Interviewer: The target is a cupin type-2 domain-containing protein, and the site spans several of its strands and neighbouring loops. The binder is a nanobody, numbered sequentially rather than by an antibody scheme.

Target sequence: MTVVTPDRMIVEEGSAENPCGPNQTLWISEAGGLTQFGAFIEILPAGSRSSIKHWHSAEDEMVFVLEGQITLVEGDTETLLKPGYAATFRAGDPTGHFLENRGEAATRCLVVGSRAPVDKITYPDHDRVCHRDRSLPSDIWTDGAGNPASSPYG

Starting binder: QVQLQESGGGLVQAGGSLRLSCTASGRTNILDRMGWFRQAPGKEREFVATVNLLGDGTDYADSVKGRFTISRDNAKNTVYLQMNSLKPEDTAVYYCAAKGFENPLSGGAPSYWGQGTQVTVSS

Backbone model:
Amino acid sequence: MTVVTPDRMIVEEGSAENPCGPNQTLWISEAGGLTQFGAFIEILPAGSRSSIKHWHSAEDEMVFVLEGQITLVEGDTETLLKPGYAATFRAGDPTGHFLENRGEAATRCLVVGSRAPVDKITYPDHDRVCHRDRSLPSDIWTDGAGNPASSPYG
Amino acid sequence: QVQLQESGGGLVQAGGSLRLSCTASGRTNILDRMGWFRQAPGKEREFVATVNLLGDGTDYADSVKGRFTISRDNAKNTVYLQMNSLKPEDTAVYYCAAKGFENPLSGGAPSYWGQGTQVTVSS
Repeated sequence: MTVVTPDRMIVEEGSAENPCGPNQTLWISEAGGLTQFGAFIEILPAGSRSSIKHWHSAEDEMVFVLEGQITLVEGDTETLLKPGYAATFRAGDPTGHFLENRGEAATRCLVVGSRAPVDKITYPDHDRVCHRDRSLPSDIWTDGAGNPASSPYG
Repeated sequence: QVQLQESGGGLVQAGGSLRLSCTASGRTNILDRMGWFRQAPGKEREFVATVNLLGDGTDYADSVKGRFTISRDNAKNTVYLQMNSLKPEDTAVYYCAAKGFENPLSGGAPSYWGQGTQVTVSS
């Protein structure tokens, strides 16, 4: 499918158990059958976070603000992002990051991330590592020492 | 949010065939890669086969290559495992597995598992 109109985007509502609060994800990449990167619109209500703080060993990430304002937390640094701003996160950079809507209105961001065959996602504040192999139908979780552990998302 | 239900297991003689099905229900529009694992008594669960969202990317464990074929019908939210030339070593509980779309911003994708279906291959 070449053209992905808003009504053809695949809508995903965040889980009620999500420690980051509610969200809505409008998938463009999957609606268009793309396989080499993910692309979606992330809608974050006031008070919600994009994720638990993390970094990727093998995947680049970009966030572009479409509407509203959102705080980027990166290591110990916080930066307010406004419409038209972008944040980029290089694969292998161990500085954990996430976005948080500390305002009163929902935010909308375009998010793009590469999709490597194998990736390791580290959650430095939760003592968790996600070991991802895209050829498998499941992820494997460990703590920082490599012992089996549960997902920090519940 | 997503429930996986396997069917098609049973008893079959060596050399025979079985076809397993796994049907997803609930919010199935968010499912990406699906596949099969198996676990024999007293052994660790092992990967069997996987298929991507479009159905054109498959992979298999070496022990089943050439004998098993995975396929996917997205209109029916169902993944199939055609098992031919079955051997007693294929005896196991077969589990369907699925992942949701991988959100790099969150760093995770939800995983879903069925309850399993028994396959017994007699000599």

How do they meet?

Designer: The binder's CDR3 reaches among target W27, F40 and H54, while its CDR1 and framework meet the target loop around P137. Every structure and outcome here is a computed prediction, not a laboratory measurement. Each trial mutates the template, meaning the best binder so far.

Interviewer: Is E102->Y a gain-of-affinity mutation?

Designer: No, it reduces predicted affinity. This CDR3 glutamate forms salt bridges with target R132 and R134. Tyrosine only rests against R132, so the lost charge pairing probably explains the drop.

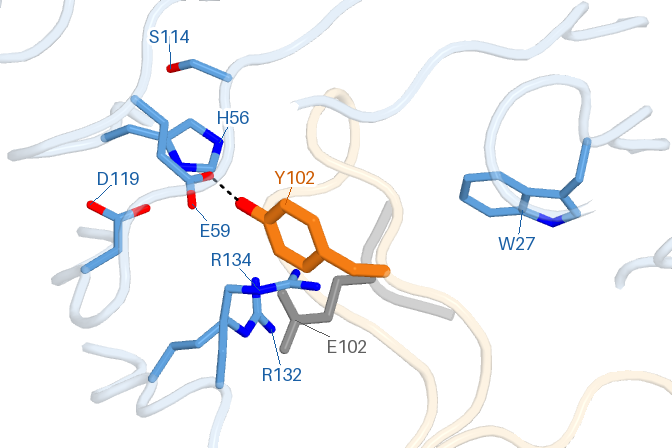
E102->Y near target R132 and R134, with the old side chain gray, the new orange and target residues blue. Throughout, dashed lines are the polar contacts of just the one model drawn; the text counts only contacts that most of the models share.

Interviewer: Which way does E102->Y/G108->P shift affinity?

Designer: Downward; predicted affinity drops sharply. The binder has no reliable placement, so contacts cannot explain it. Proline may compound the lost charge by constraining CDR3.

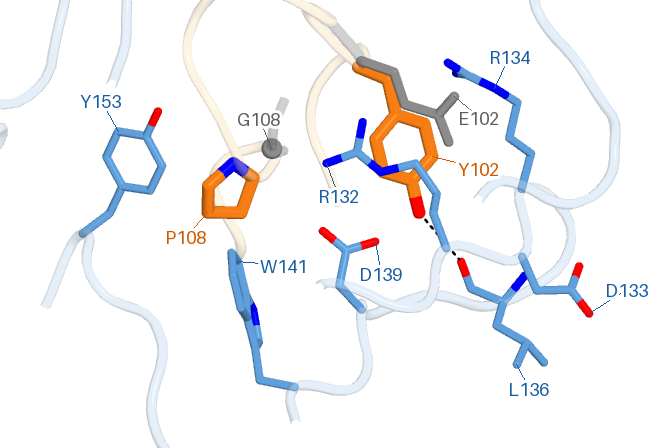
E102->Y/G108->P with target R132, R134 and Y153.

Interviewer: Does N103->R/S106->D leave binding unchanged?

Designer: Yes, predicted binding is about the same, so the template stays. In CDR3, arginine keeps asparagine's packing and adds a hydrogen bond to target T25 and a salt bridge to E42. Aspartate bonds to target Y153 but loses serine's backbone bond to Y123. These effects may cancel.

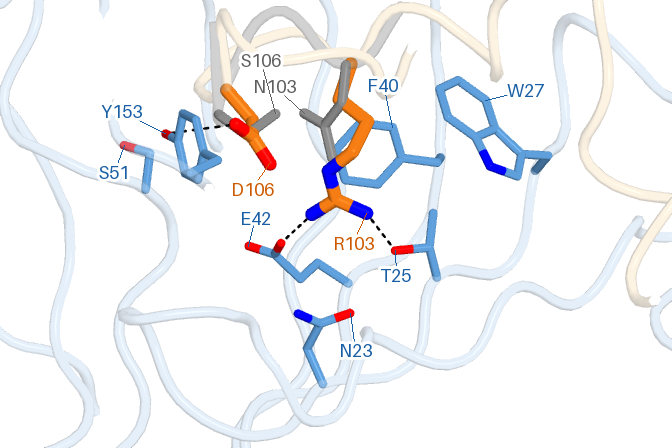
N103->R/S106->D with target T25, E42 and Y153.

Interviewer: Is the G108->Y variant a stronger binder than the template?

Designer: Yes, it is predicted stronger and is carried forward. Glycine only grazes target Y123 and R132, whereas tyrosine lies against Y153, plausibly filling unused space beside CDR3.

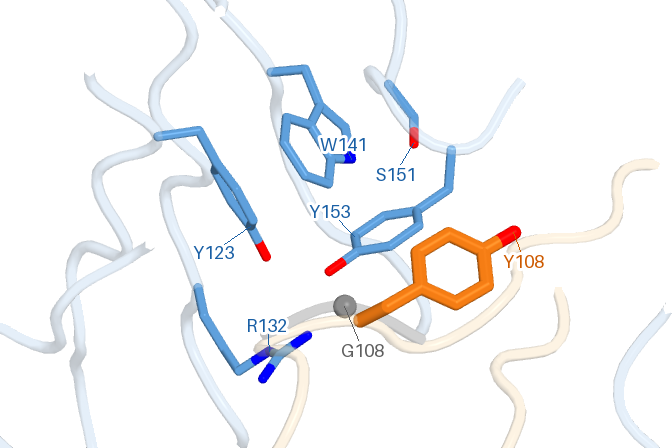
G108->Y with target Y123, R132 and Y153.

Interviewer: How does binding shift, if at all, with K99->W/P104->S?

Designer: It shifts far downward in the prediction. In CDR3, lysine pairs with target D139 and proline sits against target F40. The variant has no dependable pose, and neither mutation can be blamed alone.

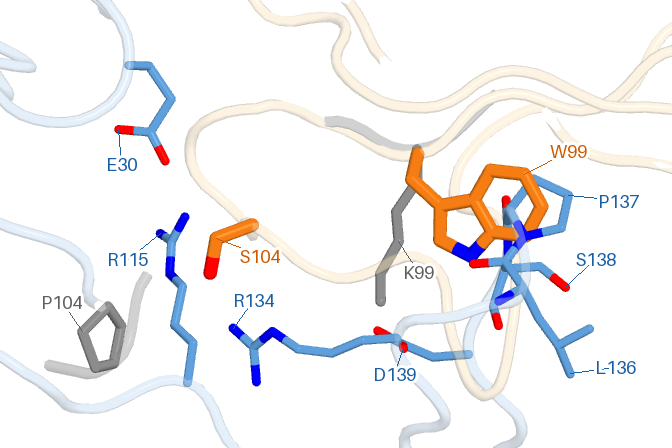
K99->W/P104->S laid onto the earlier design's pose, with target P137 and D139.

Interviewer: Does R33->A/E102->S weaken the interaction?

Designer: Yes, the modelled interaction weakens. Alanine largely gives up the CDR1 arginine's hold on target R134 through P137. Serine hydrogen-bonds to target R115 and R134 but cannot make glutamate's salt bridges. Either loss could matter.

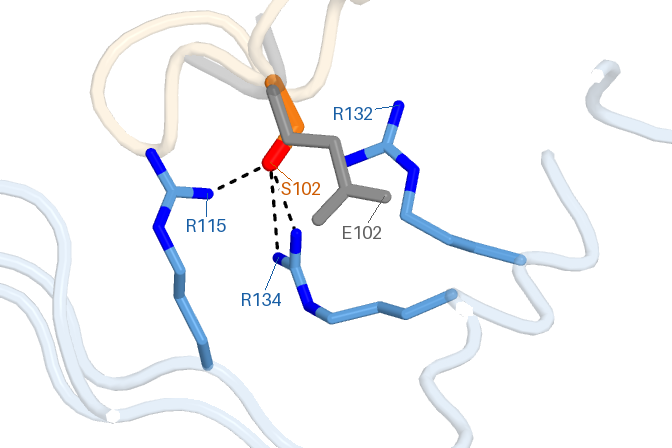
E102->S with target R115, R132 and R134.

Interviewer: Does I30->T/N103->R bring a gain in affinity?

Designer: Yes, predicted affinity improves, and both join the template. In CDR1, threonine touches target E12 as isoleucine does. Arginine again adds bonds to target T25 and E42 while keeping W27 and F40. Pairing with that acid looks useful, though neither mutation is tested alone.

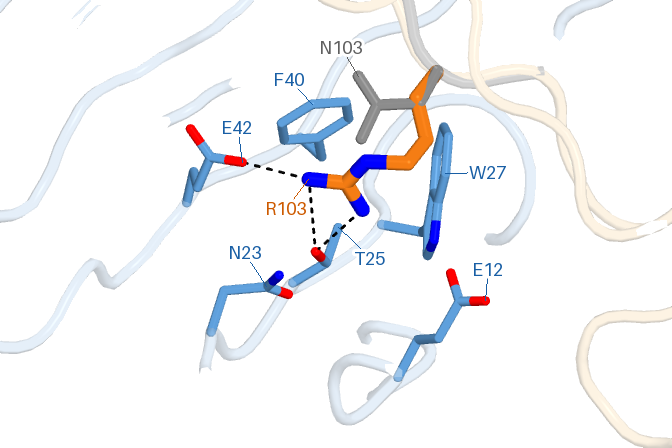
N103->R with target T25, W27, F40 and E42.

Interviewer: Predict the direction in which K99->R/L105->N shifts affinity.

Designer: Downward; affinity is expected to drop. Arginine keeps the salt bridge to target D139 but lies near positive R134 as well as R132. In CDR3, asparagine trades leucine's hydrophobic contacts with target V63, F89 and L99 for a hydrogen bond to E42. This trial cannot separate their effects.

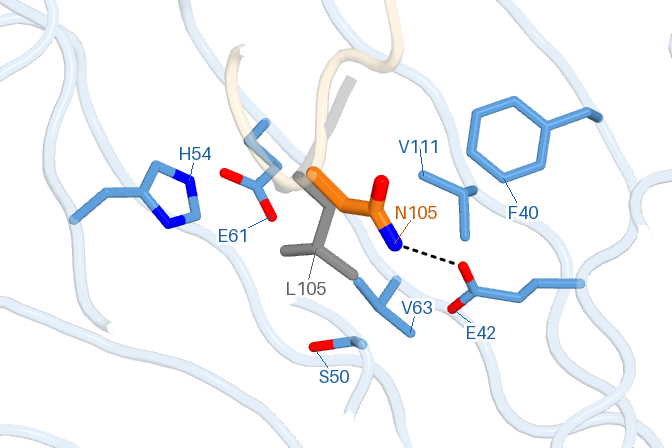
L105->N with target E42, V63 and V111.

Interviewer: Does K99->R alone leave binding unchanged?

Designer: No, predicted binding falls steeply. The salt bridge to target D139 survives and bonds to the target backbone appear, so the contacts don't explain it. The milder fall alongside L105->N suggests that asparagine compensates.

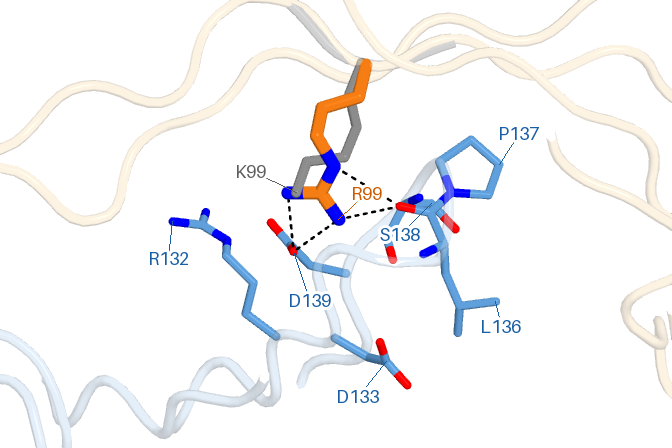
K99->R with target R132, P137 and D139.

Interviewer: Is N52->H/L105->N stronger than the template?

Designer: Yes, it is predicted far stronger and becomes the template. In CDR2, N52 has no consistent partner, while histidine hydrogen-bonds to the backbone of target R134. Binder N105 again bonds to target E42 and sits against F40, E61 and V111, apparently suiting a partly polar pocket. Both mutations may contribute.

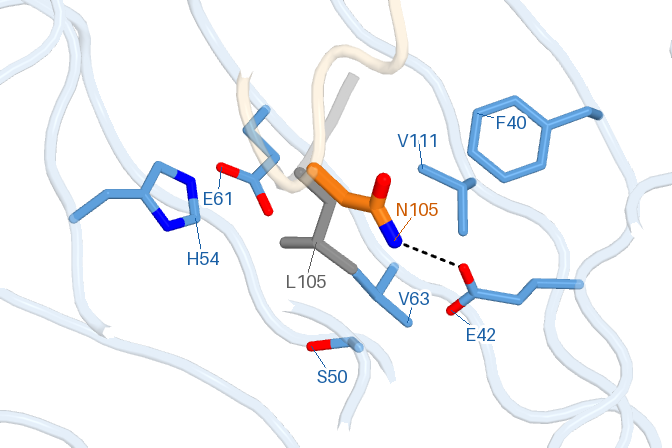
L105->N with target F40, E42 and E61.

Interviewer: Can you tell me how binding shifts with F101->L?

Designer: It doesn't shift appreciably in the prediction, so F101 stays. Leucine at this CDR3 position loses target I10 but still covers W27 and E30, which seems sufficient for this side chain.

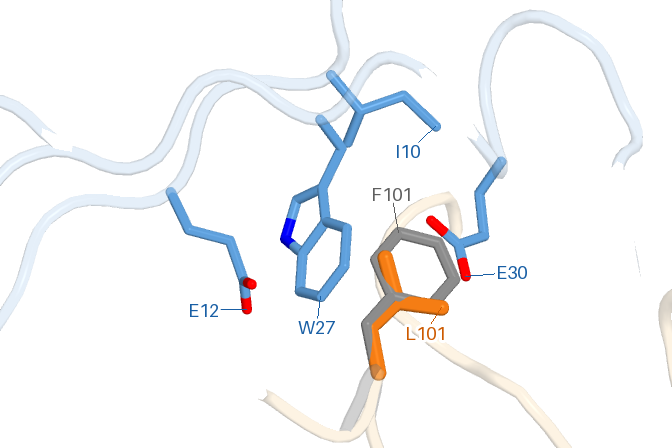
F101->L with target I10, W27 and E30.

Interviewer: Does A98->G/N105->G weaken the interaction?

Designer: No, the computed interaction is essentially unaffected, and the template stands. CDR3 position 98 only brushes target P137 either way. G105 loses asparagine's packing and bond to target E42 but keeps a backbone bond to S51, so that side chain appears dispensable here.

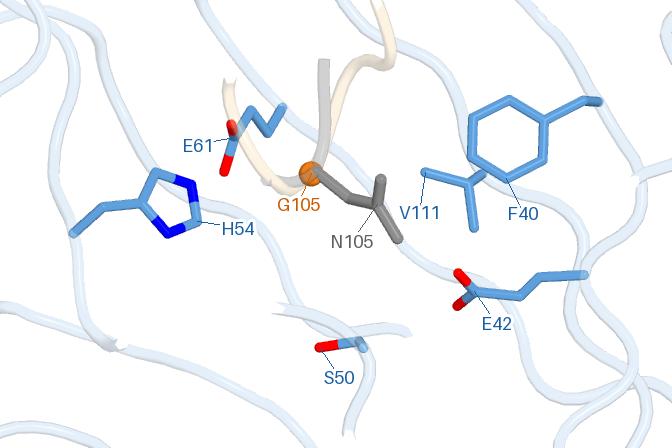
N105->G with target F40, E42 and V111.

Interviewer: Is E102->W a gain-of-affinity mutation?

Designer: No, it greatly reduces predicted affinity. Tryptophan lies against target R132 and R134, but the salt bridges to both and to R115 vanish. Binder R33 also loses contacts. Bulk seems a poor substitute for charge.

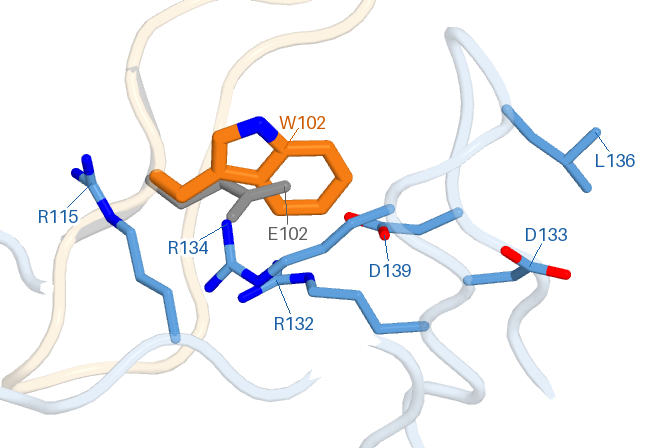
E102->W with target R115, R132 and R134.

Interviewer: In which direction does T30->H/N105->K move affinity?

Designer: Downward; predicted affinity drops. Histidine keeps threonine's contact with target E12. Lysine loses the bond to target E42 and reaches hydrophobic V63 and L99. Burying a charge there may be costly, though histidine could share the blame.

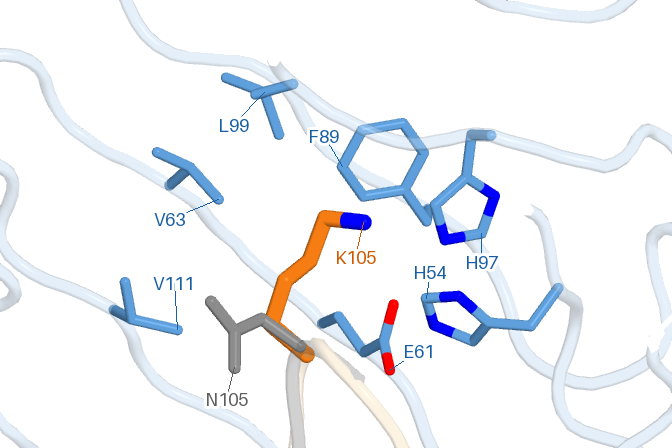
N105->K with target V63, L99 and V111.

Interviewer: Does E102->S/N105->G leave binding unchanged?

Designer: No, modelled binding goes down. Serine offers the target's arginines hydrogen bonds in place of salt bridges, and glycine makes only backbone bonds. Since G105 is tolerated alongside A98->G, the missing glutamate is the likelier cause.

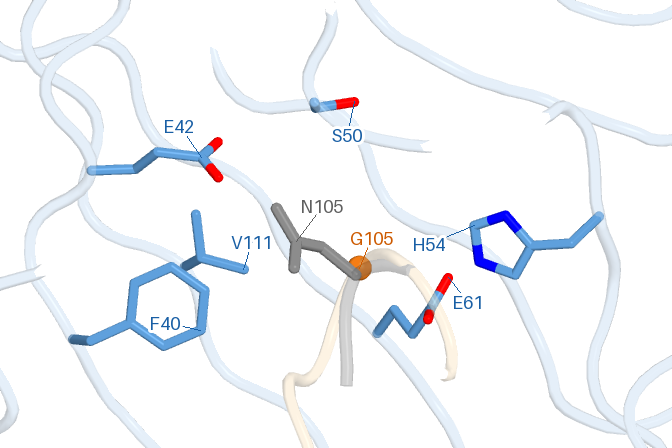
N105->G with target E42, H54 and E61.

Interviewer: Is H52->Y/F101->V a stronger binder than the template?

Designer: No, it is predicted weaker. Tyrosine preserves histidine's bond to the backbone of target R134. Valine loses target I10, but so does the tolerated leucine, so that loss alone is no explanation. Either new shape might fit less well.

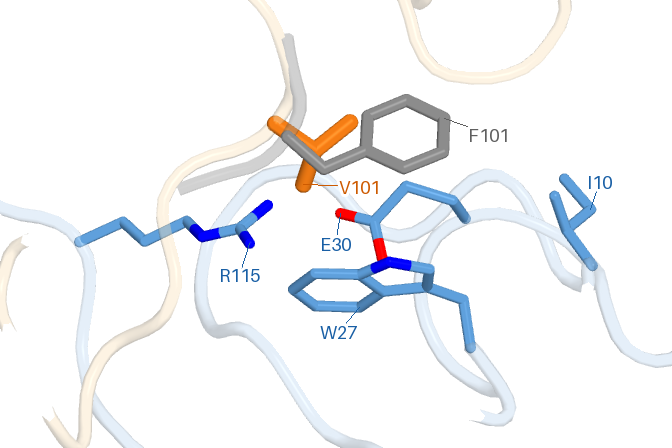
F101->V with target I10, W27 and E30.

Interviewer: How, if at all, does binding shift with R33->A/N105->H?

Designer: It shifts downward in the prediction. Histidine keeps asparagine's bonds to target E42, S51 and H54. Alanine loses arginine's bonds to the backbone of target R134 and L136, and binder H52 also lets go of that loop. This points toward R33->A without isolating it.

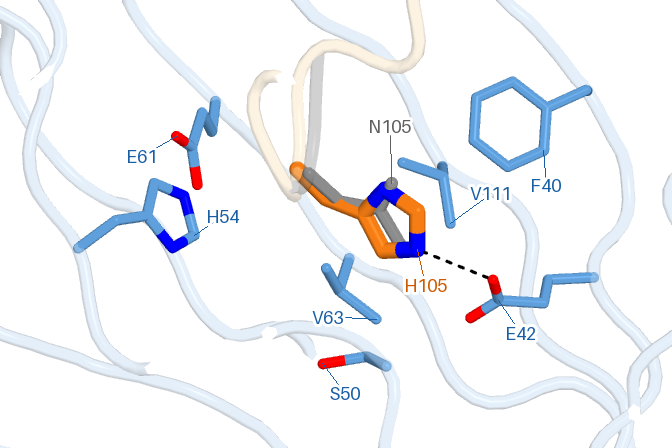
N105->H with target F40, E42 and H54.

Interviewer: Which design is best overall?

Designer: The one carrying I30->T/N52->H/N103->R/L105->N/G108->Y. It is predicted to bind far better than the start, with a confidently modelled interface.

Final binder: QVQLQESGGGLVQAGGSLRLSCTASGRTNTLDRMGWFRQAPGKEREFVATVHLLGDGTDYADSVKGRFTISRDNAKNTVYLQMNSLKPEDTAVYYCAAKGFERPNSGYAPSYWGQGTQVTVSS

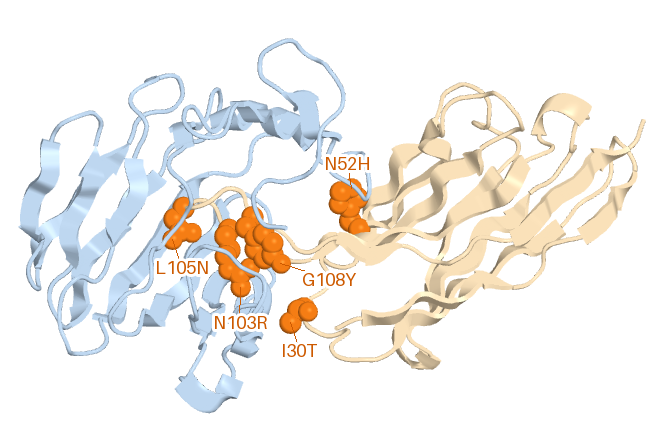
The final complex, with the target pale blue, the binder pale orange and side chains that differ from the start as orange spheres.

Interviewer: What does this target want from a binder?

Designer: The predictions favor a CDR3 with matched charges: glutamate at 102 among the target's arginines, lysine at 99 beside target D139, and probably arginine at 103 near target E12 and E42. They also favor tyrosine at 108 against target Y153, and phenylalanine or leucine at 101 over target W27. Asparagine suits the pocket at binder position 105, although glycine can be tolerated. Outside CDR3, binder R33 and H52 hydrogen-bond to the target backbone at R134, while framework F37 and F47 cover target P137.

The predictions argue against uncharged residues at 102 and against even the conservative arginine at 99. Alanine at 33, tyrosine at 52, tryptophan at 99, valine at 101, serine at 104, lysine at 105 and proline at 108 are also suspect, though each appears only alongside another mutation.